Interface mutations in a nanobody designed against a Variovorax response regulator

The target is a response regulator transcription factor from an unclassified Variovorax, possibly a single domain of it: MSPSDLTVFVIDDDAAIRSSMERLIRSVGWRVESFASADAFLERLPVAGTCCLLLDVQLPGTTGVALQDLMCEQEWELPVVFLTGQGDVPTCAASMKKGAVDFLLKPVDDELLIGALRRGLERDVARREREAHRHGLQAHLDSLSPRERQVMDGVLCGRLNKQIASDMEISEKTVKVHRGRVMEKMGVRSVAELVSLCGADLVARASAAKRESAPAD

The starting nanobody, numbered sequentially rather than by an antibody scheme, is: EVQLVESGGGLVQAGGSLRLSCAASGFTVGSYIMYWYRQAPGKEREWVAAIRKDGSTNYADSVKGRFTISRDNSKNTVYLQMNSLKPEDTAVYYCNVLLKGPDGLSYLYWGQGTQVTVSS

Predicted starting complex, target first:
Amino acid sequence: MSPSDLTVFVIDDDAAIRSSMERLIRSVGWRVESFASADAFLERLPVAGTCCLLLDVQLPGTTGVALQDLMCEQEWELPVVFLTGQGDVPTCAASMKKGAVDFLLKPVDDELLIGALRRGLERDVARREREAHRHGLQAHLDSLSPRERQVMDGVLCGRLNKQIASDMEISEKTVKVHRGRVMEKMGVRSVAELVSLCGADLVARASAAKRESAPAD
Amino acid sequence: EVQLVESGGGLVQAGGSLRLSCAASGFTVGSYIMYWYRQAPGKEREWVAAIRKDGSTNYADSVKGRFTISRDNSKNTVYLQMNSLKPEDTAVYYCNVLLKGPDGLSYLYWGQGTQVTVSS
Repeated sequence: MSPSDLTVFVIDDDAAIRSSMERLIRSVGWRVESFASADAFLERLPVAGTCCLLLDVQLPGTTGVALQDLMCEQEWELPVVFLTGQGDVPTCAASMKKGAVDFLLKPVDDELLIGALRRGLERDVARREREAHRHGLQAHLDSLSPRERQVMDGVLCGRLNKQIASDMEISEKTVKVHRGRVMEKMGVRSVAELVSLCGADLVARASAAKRESAPAD
Repeated sequence: EVQLVESGGGLVQAGGSLRLSCAASGFTVGSYIMYWYRQAPGKEREWVAAIRKDGSTNYADSVKGRFTISRDNSKNTVYLQMNSLKPEDTAVYYCNVLLKGPDGLSYLYWGQGTQVTVSS
């Protein structure tokens, strides 16, 4: 990932802090956007690409802790590094428990700050990779016909072609045709690869849905 | 489509009361944190109140004890009861919500706002 593809968002109501952080972050080759308030940052949404938030705890209006709470509650996985002028062990512990990358006190050593931001950016790369995989899997699933999806679910549950055919009231030859199309559309060459691609969650859902409808539809 | 429509603003004498409504569509208000903000002429928009998924509420210091945020899930509506109004409460009042769109990105949706004017 090129440094120019990475963005740090700085939220601090102190203009001198914003200016010094912008200079430091640009010196590493990262993009930076700074905001005087959490509310100004929220108005910048949507934010795309790989990013990390450098967030002051004590902000007028929506506090840094309140912004973290919002992100957690809405499952918004933007990595956060806190930077604050006051040490507060309970606030630090709570913020880290909620998943902050780090909690740093002003003044902070430049190398320590950049290290924390790098860890945040690396966490966001991993998040984006997971999201891309999920979207790719969904595209494969969306390419299946209803019949092909039923056959795939049977395969994920470990059912034999005869059992799938009986459940769907079609011939075993037709099941084999659908199964071949499922493998092709899903881009896999084996049942093991299909299970690996779909993951435990989709296999568990196929098994639960079958148990719920007990006899074949 | 997500929409937020505020209503209930108007002209009121200092010490008076108003109740604002924020009617939502495209999502269920009880499933998200709902906020009230306000913007006075020439000033930045500021947070006023929030109601969380579990019904707990938070207020800006400037309105604490005078304003009450609430919701009615059956009407998909959030309210702001404003009592003991002061001229400094004069502003356009907005509701908002943060939602994840189908592209996986987070979006902040605002209503168009409702004017509250408090005369002395």

All structures and outcomes here are computed predictions, with nothing measured in a laboratory.

Trial 1 combines Y32P in CDR1 with L108N in CDR3 and scores far below the parent, the best design so far. In the parent, Y32 rests against target Q74 and L108 against target L42, whereas the variant cannot be placed reliably. Proline may distort the loop and asparagine may suit a nonpolar neighbour poorly, but their effects are not separated.

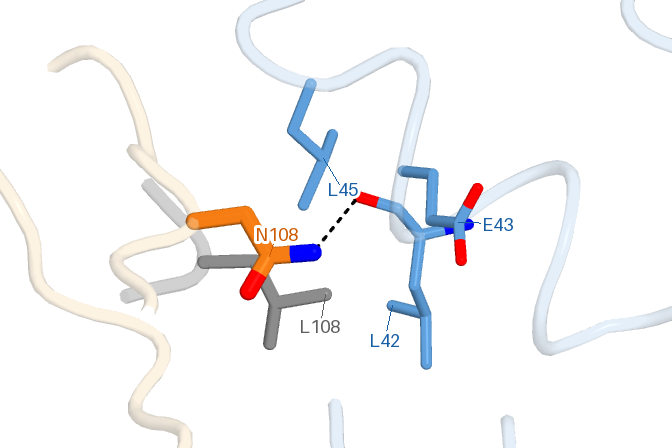
Binder L108N near target L42, E43 and L45, with the old side chain gray, the new one orange and target residues blue. These views use one predicted model apiece and draw its polar contacts as dashes; a bond that most other predictions lack is treated as absent in the text.

In trial 2, the CDR2 mutation R52A scores below the parent. Alanine cannot form the salt bridge that R52 makes with target E73. The lost charge pairing is a plausible cause, although the variant's binding mode is uncertain.

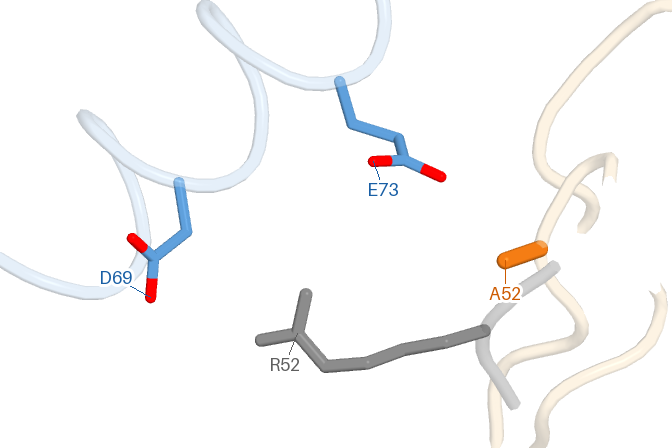
Binder R52A near target D69 and E73.

Trial 3, G104S in CDR3, scores about level with the parent. Glycine only grazes target E131, and serine grazes both E131 and H135, consistent with a peripheral position.

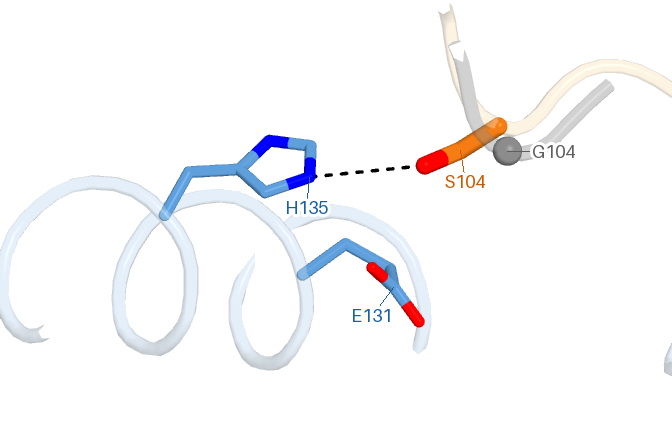
Binder G104S near target E131 and H135.

With K53Y in CDR2, trial 4 scores far below the parent. K53 lies against target E73 and forms hydrogen bonds with it that involve the backbones of both residues. A bulky ring may disrupt this close fit, but the variant yields no dependable arrangement to confirm it.

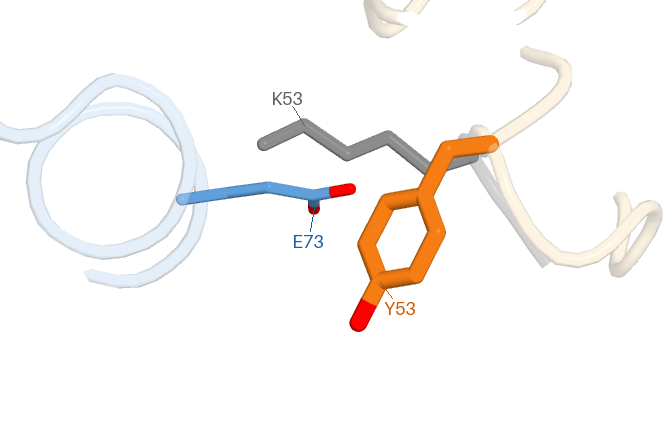
Binder K53Y, overlaid on the parent's pose, near target E73.

Trial 5 pairs Y32I and I33A in CDR1 and scores below the parent. Y32 originally contacts target Q74, while I33 covers target L70 and E73. The variant's placement is unresolved, though both smaller side chains would presumably cover less of this helix.

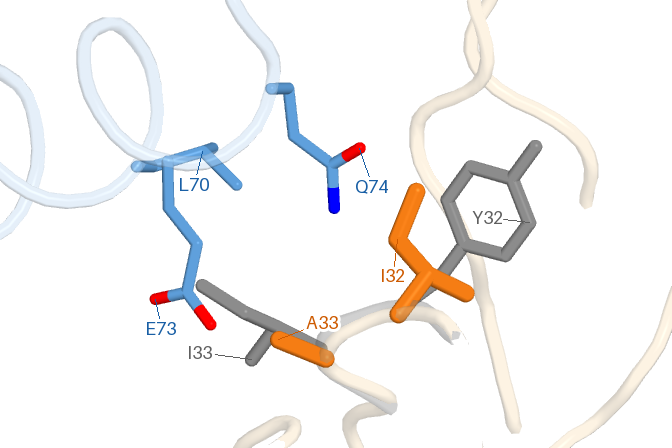
Binder Y32I and I33A, overlaid on the parent's pose, near target L70, E73 and Q74.

R52N and L108D together score far below the parent in trial 6. No reliable complex emerges. Asparagine lacks the charge that paired with target E73, and aspartate would put a negative charge beside target L42 and the acidic E43, so either could contribute.

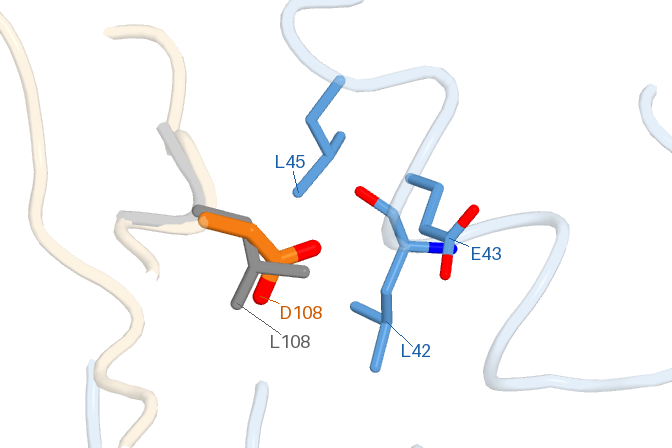
Binder L108D, overlaid on the parent's pose, near target L42, E43 and L45.

Trial 7 introduces I33V and the CDR3 mutation Y107K, scoring far below the parent. Valine shortens the side chain facing target L70 and E73, and lysine replaces the ring lying on target P46. Both may weaken packing, but the new contacts cannot be established.

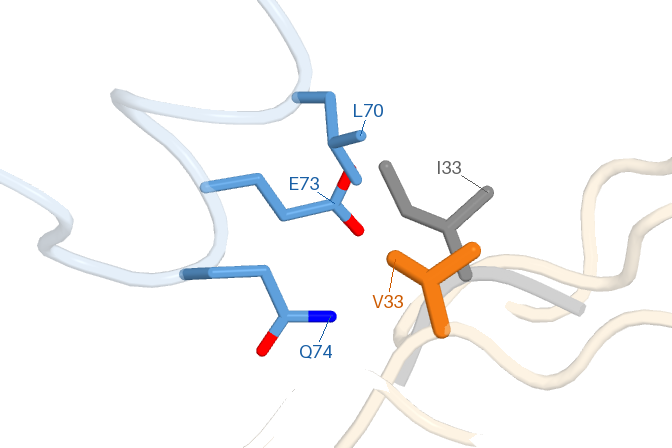
Binder I33V near target L70, E73 and Q74.

Trial 8, I33W, scores above the parent and is carried forward. Where isoleucine reaches target L70 and E73, tryptophan also covers A66 and D69 and hydrogen bonds to E73. Its broad ring and polar NH appear well suited to this partly nonpolar, partly acidic helix face. Binder framework residue W47 gains contact with target G61, while binder R52 loses its salt bridge to E73.

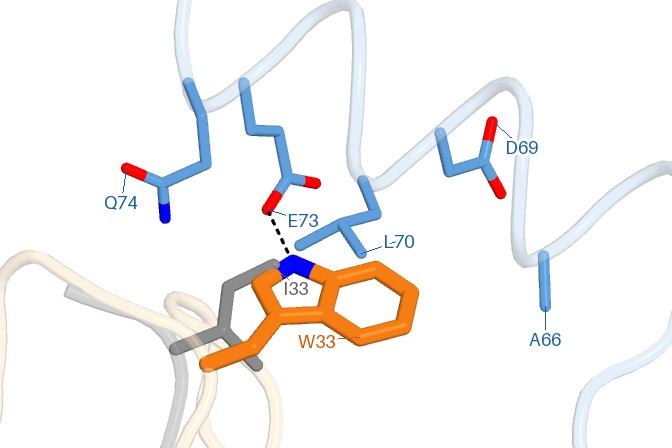
Binder I33W near target A66, D69, L70, E73 and Q74.

In trial 9, S31A in CDR1 scores below the new parent. Both serine and alanine only brush target Q74. Elsewhere, binder Y35 gains contact with target L70 and binder R45 forms a salt bridge with target E43, so the contacts do not explain the decline.

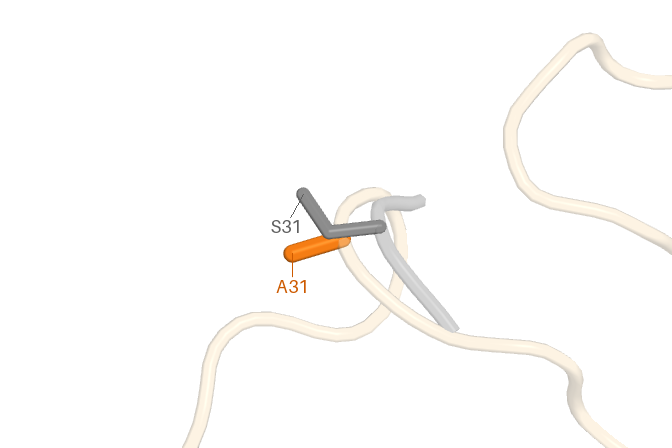
Binder S31A, with no target residue close enough to be drawn.

Trial 10 combines N58D in CDR2 with S106A in CDR3 and scores far above the parent, so both are retained alongside I33W. Position 58 has no consistent target contact before or after, and position 106 keeps its contact with target W76. Binder L98 exchanges target L70 for L45. Alanine may suit the aromatic W76 better than a hydroxyl does, but neither mutation is tested alone, and these modest contact changes leave the size of the gain unexplained.

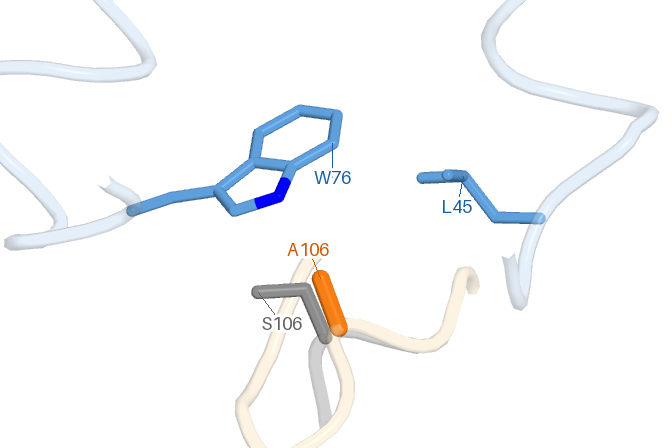
Binder S106A near target L45 and W76.

Y32R with G104S scores below the parent in trial 11. Arginine replaces tyrosine's packing against target Q74 with a hydrogen bond, and binder K53 loses its hydrogen bond to the backbone of target E73. Position 104 makes no lasting contact either way. Because G104S alone was neutral in an earlier parent, Y32R is the likelier cause.

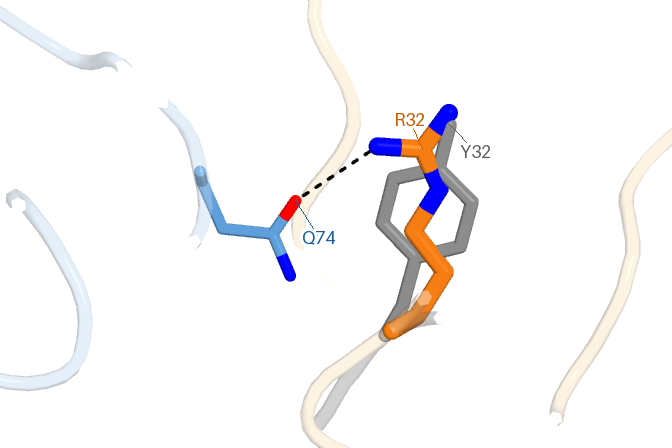
Binder Y32R near target Q74.

Trial 12, Y107R, scores below the parent. Arginine still meets target P46, but binder L105 loses target A48 and binder L98 shifts from target L45 back to L70. Aromatic rings often stack well on proline, and tyrosine may thereby help hold CDR3 along this target loop.

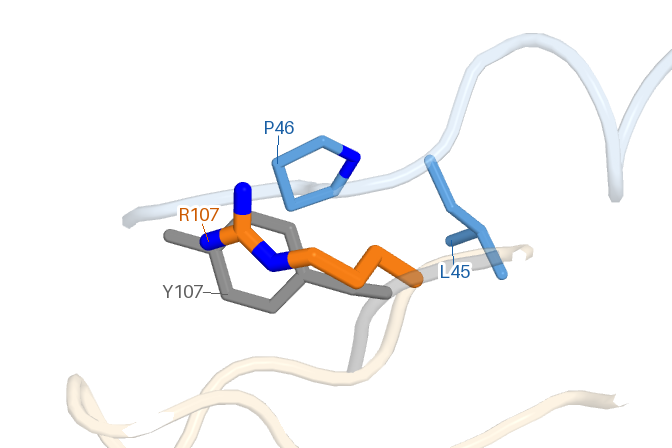
Binder Y107R near target L45 and P46.

The CDR3 mutation K100R scores roughly the same as the parent in trial 13 and is not retained. Both residues hydrogen bond to the backbone of target E75. Arginine adds contact with target W76 and a salt bridge to E131, and binder R52 gains packing against target D69. These gains may be offset by the nearby positive charge of target R134 and the loss of binder K53's hydrogen bond to target E73.

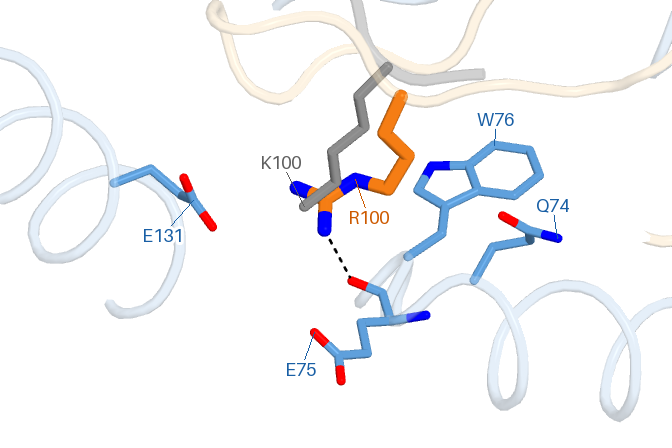
Binder K100R near target Q74, E75, W76 and E131.

In trial 14, W33R scores below the parent. Arginine forms salt bridges with target D69 and E73 and still lies against L70 and E73, but no longer reaches A66. Binder K53 gains a backbone hydrogen bond to E73, while binder W47 and L98 lose target G61 and L45, respectively. Even on this acidic helix, charge pairing seems not to replace broad ring coverage.

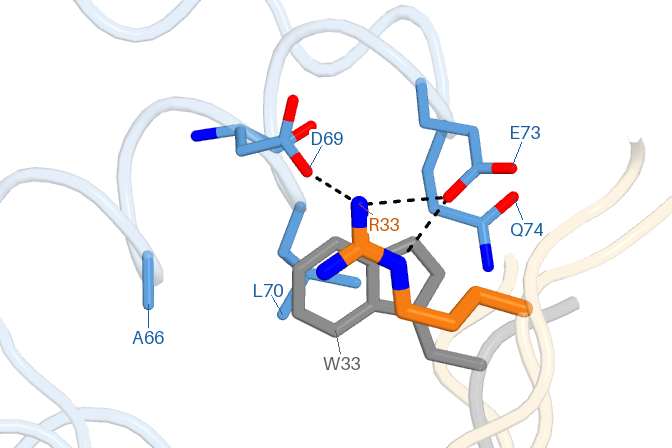
Binder W33R near target A66, D69, L70, E73 and Q74.

Trial 15 joins W33L with L108K and scores far below the parent. The variant has no trustworthy placement. Leucine lacks tryptophan's reach and its hydrogen bond to target E73, while lysine replaces a nonpolar side chain lying against target L42 and E43. Their individual costs are unknown.

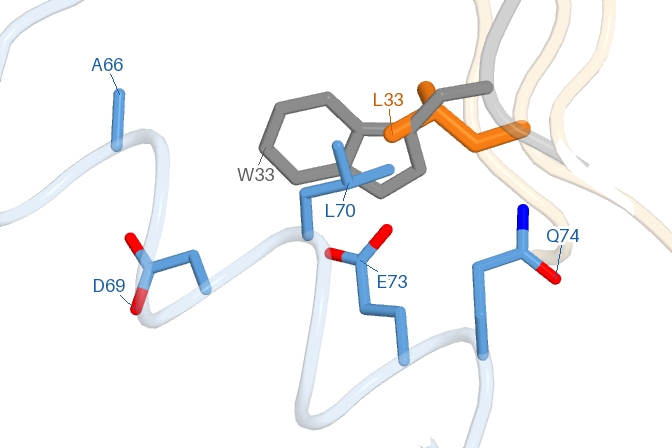
Binder W33L near target A66, D69, L70, E73 and Q74.

With Y32D and K100L, trial 16 scores below the parent. Aspartate trades packing against target Q74 for a hydrogen bond. Leucine loses lysine's hydrogen bond to the backbone of target E75 and only skims Q74 and E75. Either loss could account for the result.

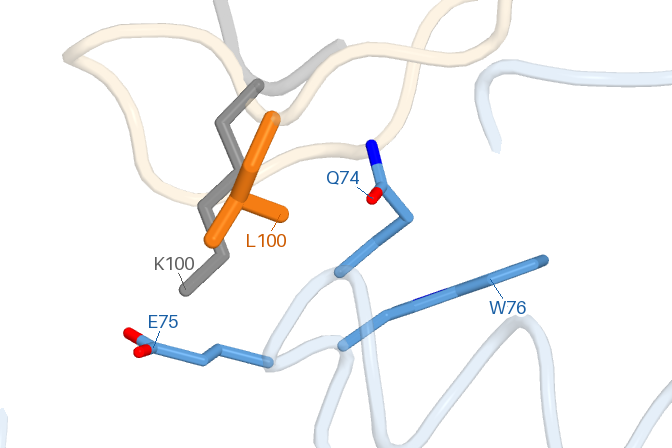
Binder K100L near target Q74, E75 and W76.

The best design overall comes from trial 10 and carries I33W, N58D and S106A. It scores far above the starting nanobody, and its interface is predicted with moderate confidence. Its sequence is: EVQLVESGGGLVQAGGSLRLSCAASGFTVGSYWMYWYRQAPGKEREWVAAIRKDGSTDYADSVKGRFTISRDNSKNTVYLQMNSLKPEDTAVYYCNVLLKGPDGLAYLYWGQGTQVTVSS

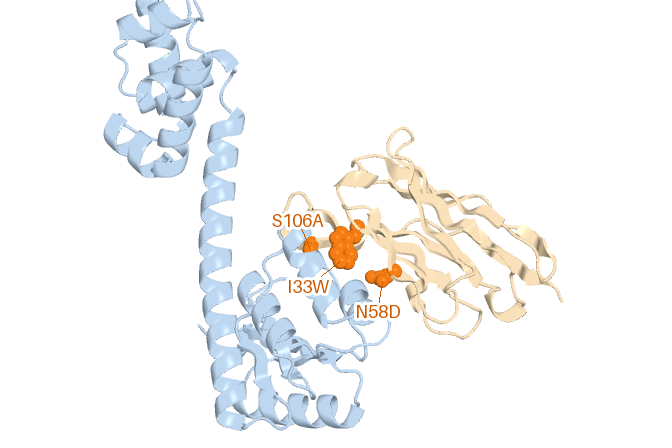
The final complex, with the target pale blue, the binder pale orange and side chains that differ from the start as orange spheres.

Against this target, the predictions favor a broad aromatic side chain at binder position 33, where tryptophan spans target A66, D69, L70 and E73. Basic residues suit the acidic surroundings, with binder R52 pairing with target D69 in the final model, and binder K53 and K100 hydrogen bonding to the backbones of target E73 and E75. Arginine is tolerated at 100. Tyrosine appears preferable at binder position 32, against target Q74, although it was only replaced in double mutants.

In CDR3, the predictions favor largely nonpolar packing: L98 against target L45, Q74 and W76, L105 and an aromatic Y107 against target P46, and L108 against target L42 and E43. A106, beside target W76, is supported only as a pair with D58. Binder framework residues Y37, W47 and W110 add contacts with target D39, G61 and E43 but were not varied.

The predictions disfavor arginine at binder positions 33 and 107, alanine at 31 and 52, and tyrosine at 53. Less directly, the double mutants argue against small aliphatic residues at 33 and polar or charged residues at 108. Overall, they favor keeping broad packing over exchanging it for extra salt bridges or hydrogen bonds.